Client: What surface of the target does this binder cover? The target is a THAP4-like heme-binding beta-barrel domain-containing protein from Alveolata, and the binder is a 92-residue minibinder.

Target: MDTAKPSDKLVFFQGSWKGQGKVLEKPVAYDESLTFTLCRSDPAIVLSVQQFTKHSELGIPLHAENGFIKIYGPPLDAEGTRRVEATFSHPFSLQEVEEGTFDGKRMVLEAKQFQRGPTAKGKQTTAFRREYWINESGDLCYKMFLGVDGAEAFEHLNGELKQV

Starting binder: GELLRKSALLFVVLRDQEEAGGEDSAVTLDGMFDAMEKLAEGTTRPAAALAEVRRLRREARRSSEPLAVVRRAAEKLLGYVEESDREERRRQ

This is the structural model for those sequences.
Amino acid sequence: MDTAKPSDKLVFFQGSWKGQGKVLEKPVAYDESLTFTLCRSDPAIVLSVQQFTKHSELGIPLHAENGFIKIYGPPLDAEGTRRVEATFSHPFSLQEVEEGTFDGKRMVLEAKQFQRGPTAKGKQTTAFRREYWINESGDLCYKMFLGVDGAEAFEHLNGELKQV
Amino acid sequence: GELLRKSALLFVVLRDQEEAGGEDSAVTLDGMFDAMEKLAEGTTRPAAALAEVRRLRREARRSSEPLAVVRRAAEKLLGYVEESDREERRRQ
């Protein structure tokens, strides 16, 4: 059984997902495409991430991001929780590094470093956290928490996506 | 009704773009105008509304302040949308 990789459960996010999300503080719902592609499975799992949204009613493109998620091999505890690292780039000249954990069921990532491009304008993202999990129906769910200009982070988005 | 509600949603998107400082936004001018053209087609005077939106679309592409032109287009379109809403309520 030495060929069984401890990370086999950790790739169940892999694939393409489509569905709806919503902005909690505004009357905005969006259609979303989210794809996780397995790039490497050894010595760490690396997934690439591609995400696009558009307004569900108006069809206006709203957001996109691309990045990588790395899930490290050595467990942090007896339950098998793994360290996770991620990098994401956003079209509004923001790039950020996230750190967190994955326990085989829920991935939690929190931004620790932000880098804005030299032409970036507007409010500064100063806190960001995301959570991913698969629910009992097999749908990919998420929550995203946002803080701007030093304000306390609040739940900004949630979504539910079906595998395609 | 439905056109008026969608127009309100359009203004929510527009306000967000104005707060974000314009060109640093993921929302494109073409996306905003595509949505406005669809709304214009649904009004009781679609040819007139569409012609106005398309004229302002061209103006926005040449403007140094394109979000201001988008706002003017949304405001002009709102007039057609409100007219359509009033006519629909008269029929009920």

Consultant: Mainly the target's stretch from His55 to His63, plus the loop holding Lys26 and Pro27. The binder's first helix forms salt bridges from Arg5 to Glu57 and from Asp16 to Lys26, while its following loop and second helix rest against Ile60. All structures and binding verdicts here come from computation, not experiment.

Client: What happens in a trial of Lys6 to Phe, Asp16 to Tyr and Ala35 to Trp?

Consultant: Predicted binding is far weaker, with no reliable placement of the binder. Tyr cannot keep Asp16's salt bridge, and Trp may crowd target Ile60, where Ala35 sits in the second helix. Lys6 only grazes the target to begin with. No single edit can be blamed.

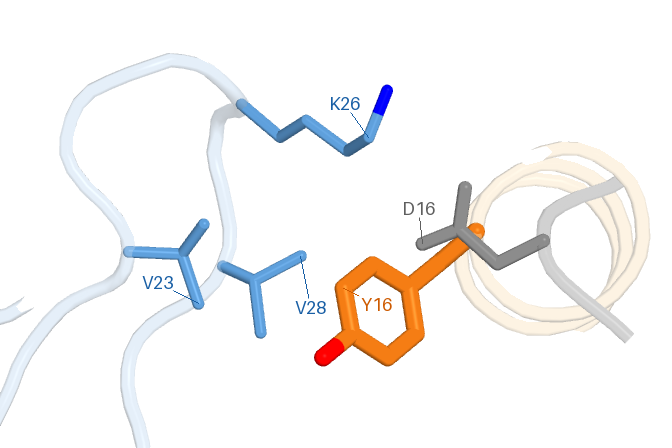
Binder Asp16 to Tyr near target Val23, Lys26 and Val28, with the old side chain gray, the new one orange and target residues blue. Dashes in these pictures mark polar contacts in a single prediction; a bond that most other predictions lack is treated as absent in the text.

Client: How about Val12 to Gln, Asp24 to Glu and Met32 to Ser?

Consultant: Predicted affinity falls. Gln12 gives up valine's contact with target Pro27, and Ser32 hardly reaches Ile60. In the binder's loop, Glu24 trades a hydrogen bond to Lys121's backbone for one to Thr125, and Val27 leaves Ile60 and Leu62. Lost nonpolar contact may outweigh the gains.

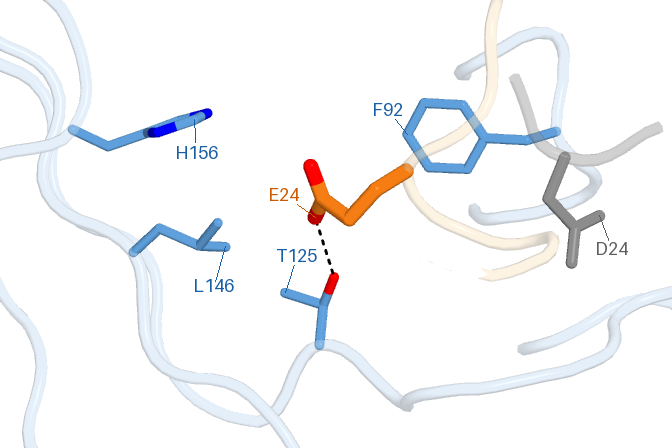
Binder Asp24 to Glu near target Phe92, Thr125, Leu146 and His156, with the old binder superimposed on the new pose.

Client: And Ala26 to Leu, in that loop?

Consultant: Predicted binding is essentially unchanged. Alanine touches only target His63, whereas leucine nestles among Phe52, Pro61, Leu62, His63, Ala64 and Pro91 and makes a backbone hydrogen bond with Leu62. Binder Met32 loses Ile60, but the contacts don't really explain why so much added packing brings no gain.

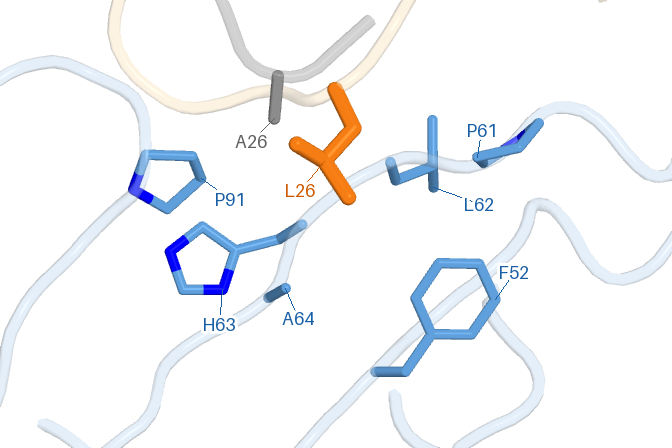
Binder Ala26 to Leu with target Phe52, Pro61, Leu62, His63, Ala64 and Pro91.

Client: What does Val12 to Leu do in the first helix?

Consultant: Predicted affinity holds about level. Both side chains lie against target Pro27, so either nonpolar residue seems to serve.

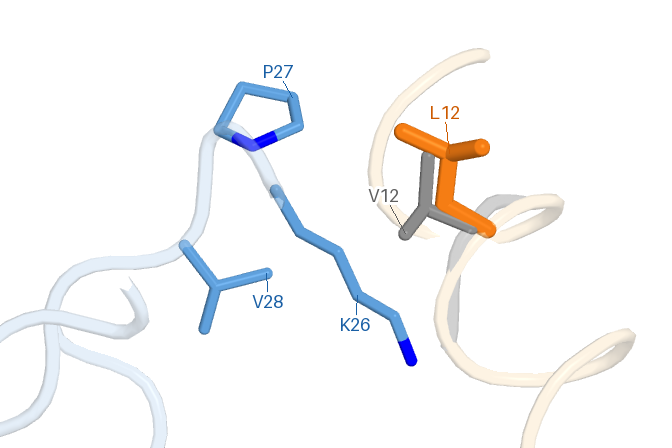
Binder Val12 to Leu beside target Lys26, Pro27 and Val28.

Client: Take Arg5 to Gln, Glu19 to Val and Asp24 to Glu.

Consultant: That design is inferior by the score. Neutral Gln5 loses the salt bridge to target Glu57, and Glu24 again swaps Lys121 for Thr125. Position 19, in the first helix, has no lasting contact either way. The lost charge pair is a plausible cause, though Glu24 appears in both this setback and the earlier one.

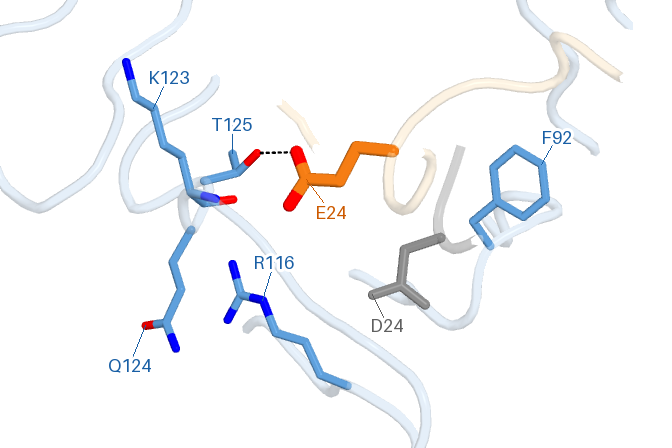
Binder Asp24 to Glu near target Phe92, Arg116, Lys123, Gln124 and Thr125, with the old binder overlaid on the new pose.

Client: What about Pro66 to Ala?

Consultant: Predicted binding stays much the same. This position is in the fourth helix, and neither residue engages the target.

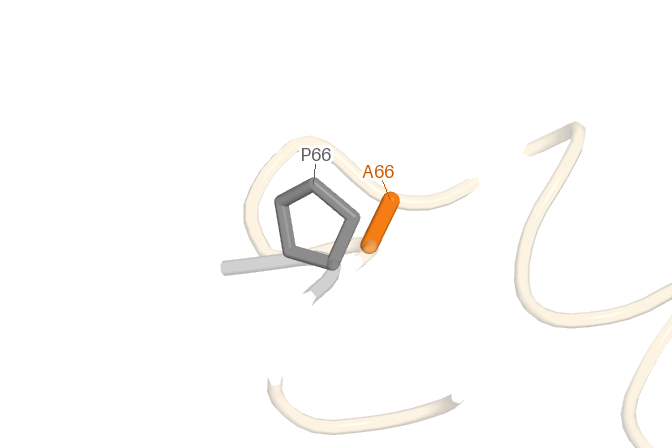
Binder Pro66 to Ala, with no target residue near enough to draw.

Client: And Gly31 to Asp, in the second helix?

Consultant: Predicted binding is reduced. Glycine just brushes target Ile60 and Pro61. Aspartate presses against Pro61, while binder Met32 loses Ile60. A charge probably suits this nonpolar patch poorly.

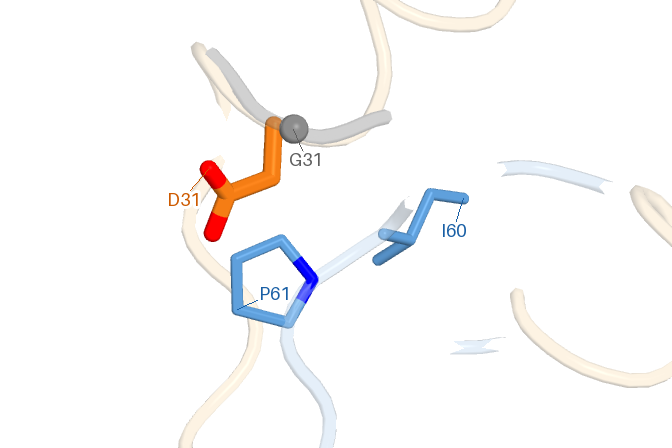
Binder Gly31 to Asp beside target Ile60 and Pro61.

Client: How do Arg5 to Lys, Leu9 to Val and Ala35 to Thr fare?

Consultant: Predicted affinity falls sharply, and no dependable pose emerges. Lysine keeps the charge but has less reach toward target Glu57. Valine may fall short of His55 and Glu57, which Leu9 covers from the first helix, and threonine adds a polar branch beside Ile60. Any of these could matter.

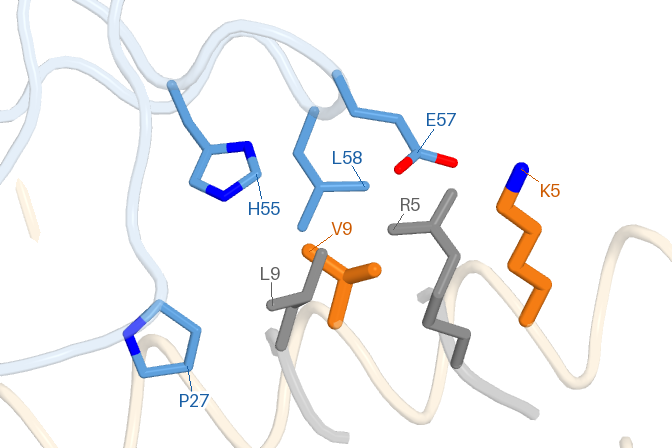
Binder Leu9 to Val and Arg5 to Lys near target Pro27, His55, Glu57 and Leu58.

Client: Suppose we combine Lys6 to Leu, Asp24 to Trp and Ala35 to Tyr.

Consultant: Predicted binding is much weaker, again without a trustworthy pose. Trp24 lacks the carboxylate that can bond to target Lys121's backbone, and Tyr35 may be too bulky beside Ile60. Leu6 also removes a positive charge near Glu57, so the cause remains open.

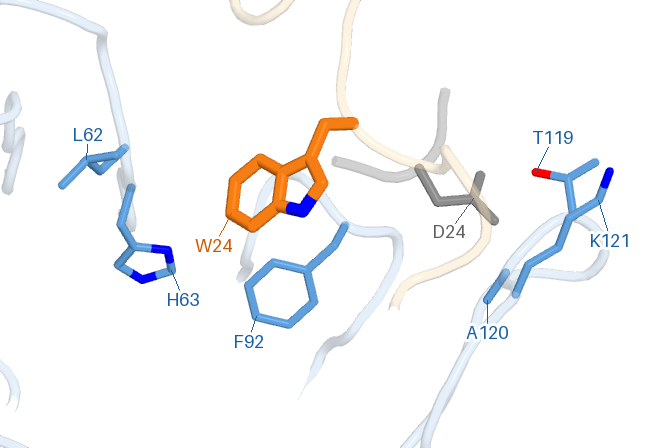
Binder Asp24 to Trp, superimposed on the earlier pose, near target Leu62, His63, Phe92, Thr119, Ala120 and Lys121.

Client: What does Met32 to Leu give?

Consultant: Predicted binding is about unchanged. Leucine only skims target Ile60, where methionine rests firmly, but binder Leu9 gains Leu58 and Ala26 gains Leu62, perhaps compensating. The starting design is still the current lead.

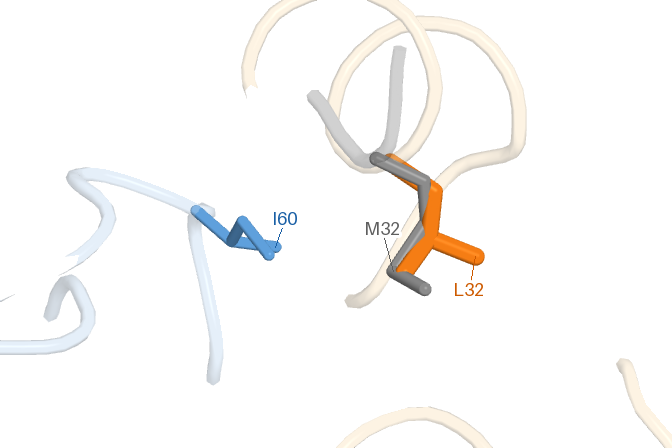
Binder Met32 to Leu beside target Ile60.

Client: And Leu9 to Thr, Leu10 to Glu and Ala26 to Ser?

Consultant: The variant is far inferior by the score, and its placement is uncertain. The original leucines cover target His55, Glu57 and Leu58, and Ala26 touches His63. Making all three polar likely strips away nonpolar packing, and Glu10 may also repel Glu57.

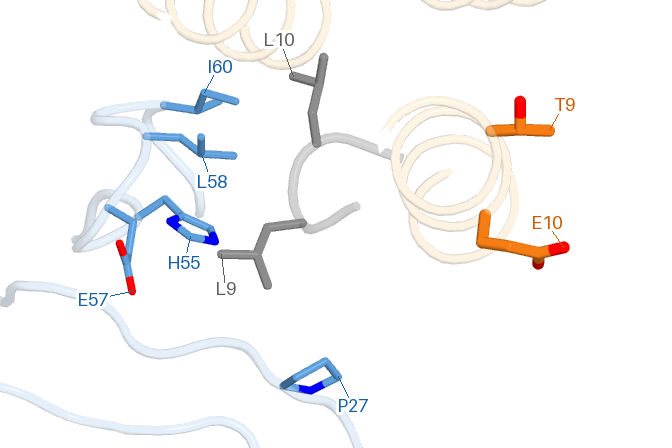
Binder Leu10 to Glu and Leu9 to Thr, overlaid on the earlier pose, near target Pro27, His55, Glu57, Leu58 and Ile60.

Client: What about Glu23 to Tyr, in the loop?

Consultant: Predicted binding is improved, and this becomes the current lead. Glutamate has no stable contact, and tyrosine only grazes target Phe92. Binder Val13 gains Ile60, while Val27 moves from Ile60 and Leu62 to Pro61. The benefit may come from the loop settling differently, since the ring's own contact explains little.

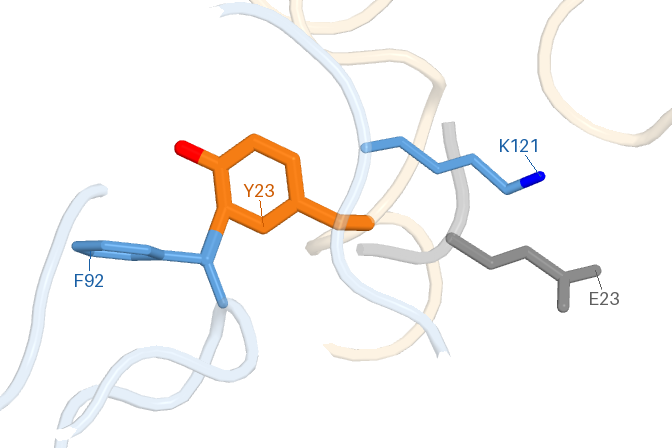
Binder Glu23 to Tyr near target Phe92 and Lys121.

Client: With Tyr23 carried forward, what does Ala26 to Leu do?

Consultant: Predicted affinity barely moves, so the edit is not kept. Ala26 has no persistent contact in the current lead. Leucine fills the same pocket as before, and binder Val27 returns to target Ile60 and Leu62, yet this again brings no clear advantage.

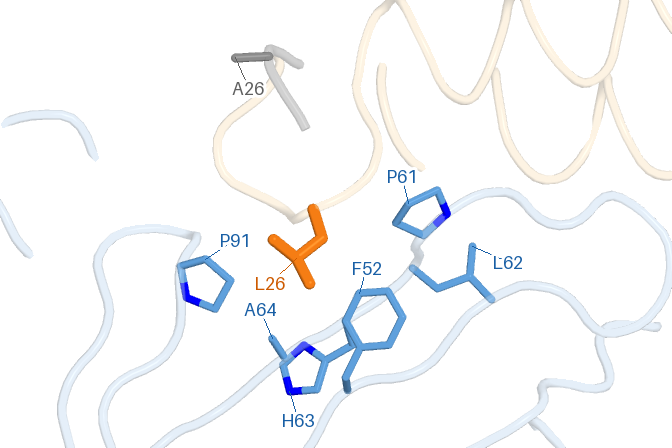
Binder Ala26 to Leu among target Phe52, Pro61, Leu62, His63, Ala64 and Pro91, with the old binder superimposed on the new pose.

Client: And Asp24 to Arg, Ala26 to Leu and Gly31 to Ser together?

Consultant: Predicted binding is far stronger, and all three join Tyr23 in the current lead. Leu26 occupies its pocket and pairs its backbone with target Leu62. Binder Ser25 now hydrogen-bonds to His63 and to Leu62's backbone, although Val13 and Met32 lose Ile60. Arg24 and Ser31, like the residues they replace, touch the target only lightly. Since leucine alone makes no clear difference, one or both may help position the loop, but neither is tested separately.

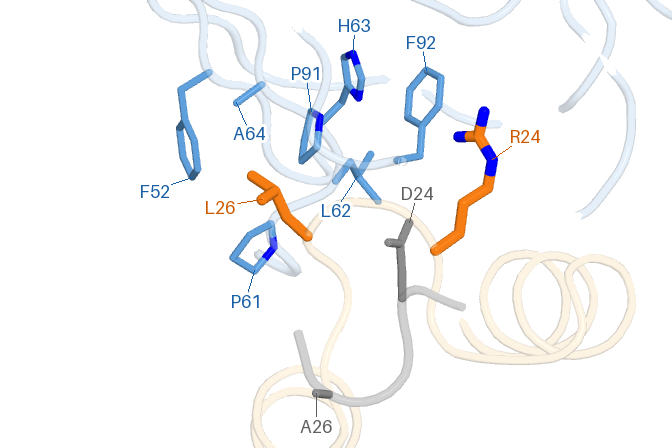
Binder Ala26 to Leu and Asp24 to Arg near target Phe52, Pro61, Leu62, His63, Ala64, Pro91 and Phe92, with the old binder overlaid on the new pose.

Client: How about Lys6 to Glu, Asp16 to Glu and Ala35 to Val?

Consultant: Predicted affinity falls steeply, so none is kept. Glu16 preserves the salt bridge to target Lys26, and Val35 touches Leu58 as well as Ile60. Glu6, however, puts a negative charge near Glu57, already close to binder Glu2. Repulsion is a likely contributor, though crowding by valine remains possible.

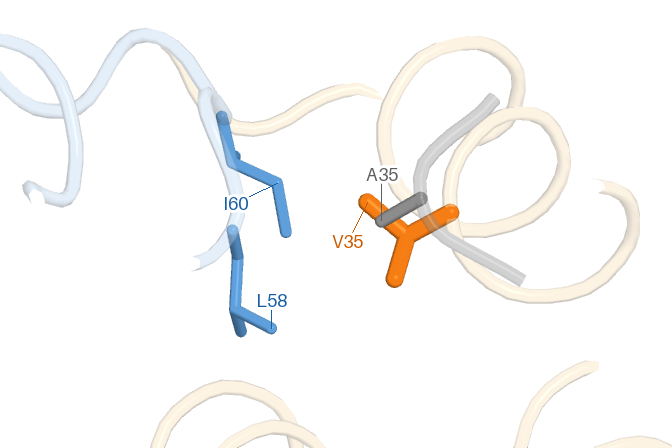
Binder Ala35 to Val beside target Leu58 and Ile60.

Client: Which design comes out best overall?

Consultant: The one carrying Glu23 to Tyr, Asp24 to Arg, Ala26 to Leu and Gly31 to Ser. Its predicted binding is far stronger than the start's, and its modelled interface is confident.

Final binder: GELLRKSALLFVVLRDQEEAGGYRSLVTLDSMFDAMEKLAEGTTRPAAALAEVRRLRREARRSSEPLAVVRRAAEKLLGYVEESDREERRRQ

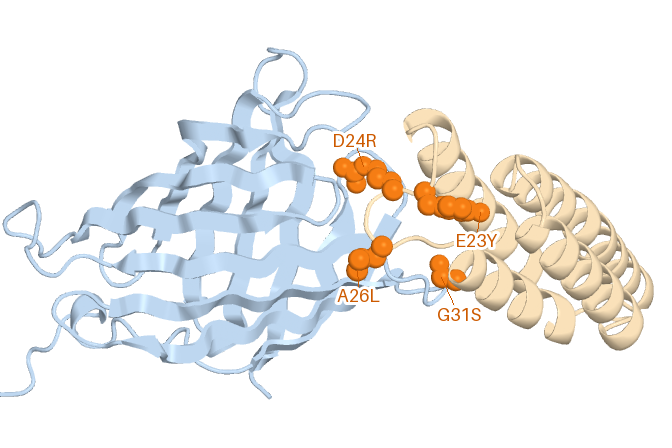
The final complex, with the target pale blue, the binder pale orange and side chains that differ from the start as orange spheres.

Client: So what does this target want from a binder?

Consultant: The predictions favor a first helix with Arg5 and Asp16 pairing with target Glu57 and Lys26, leucines at 9 and 10 covering His55 and Leu58, and Val or Leu at 12 against Pro27. In the loop, they favor Tyr23, Ser25 bonding to Leu62 and His63, and Leu26 in the pocket by Phe52 and Pro91, which pays off only when Arg24 and Ser31 come with it. Nonpolar Val27 and small Ala35 cover Ile60.

They argue against Asp at 31 and, less certainly, against more negative charge near Glu57 or polar residues at 9 and 10. Every design enlarging Ala35 has far weaker predicted binding, but each also changes Arg5 or Lys6, so the cautious choice is to keep all three.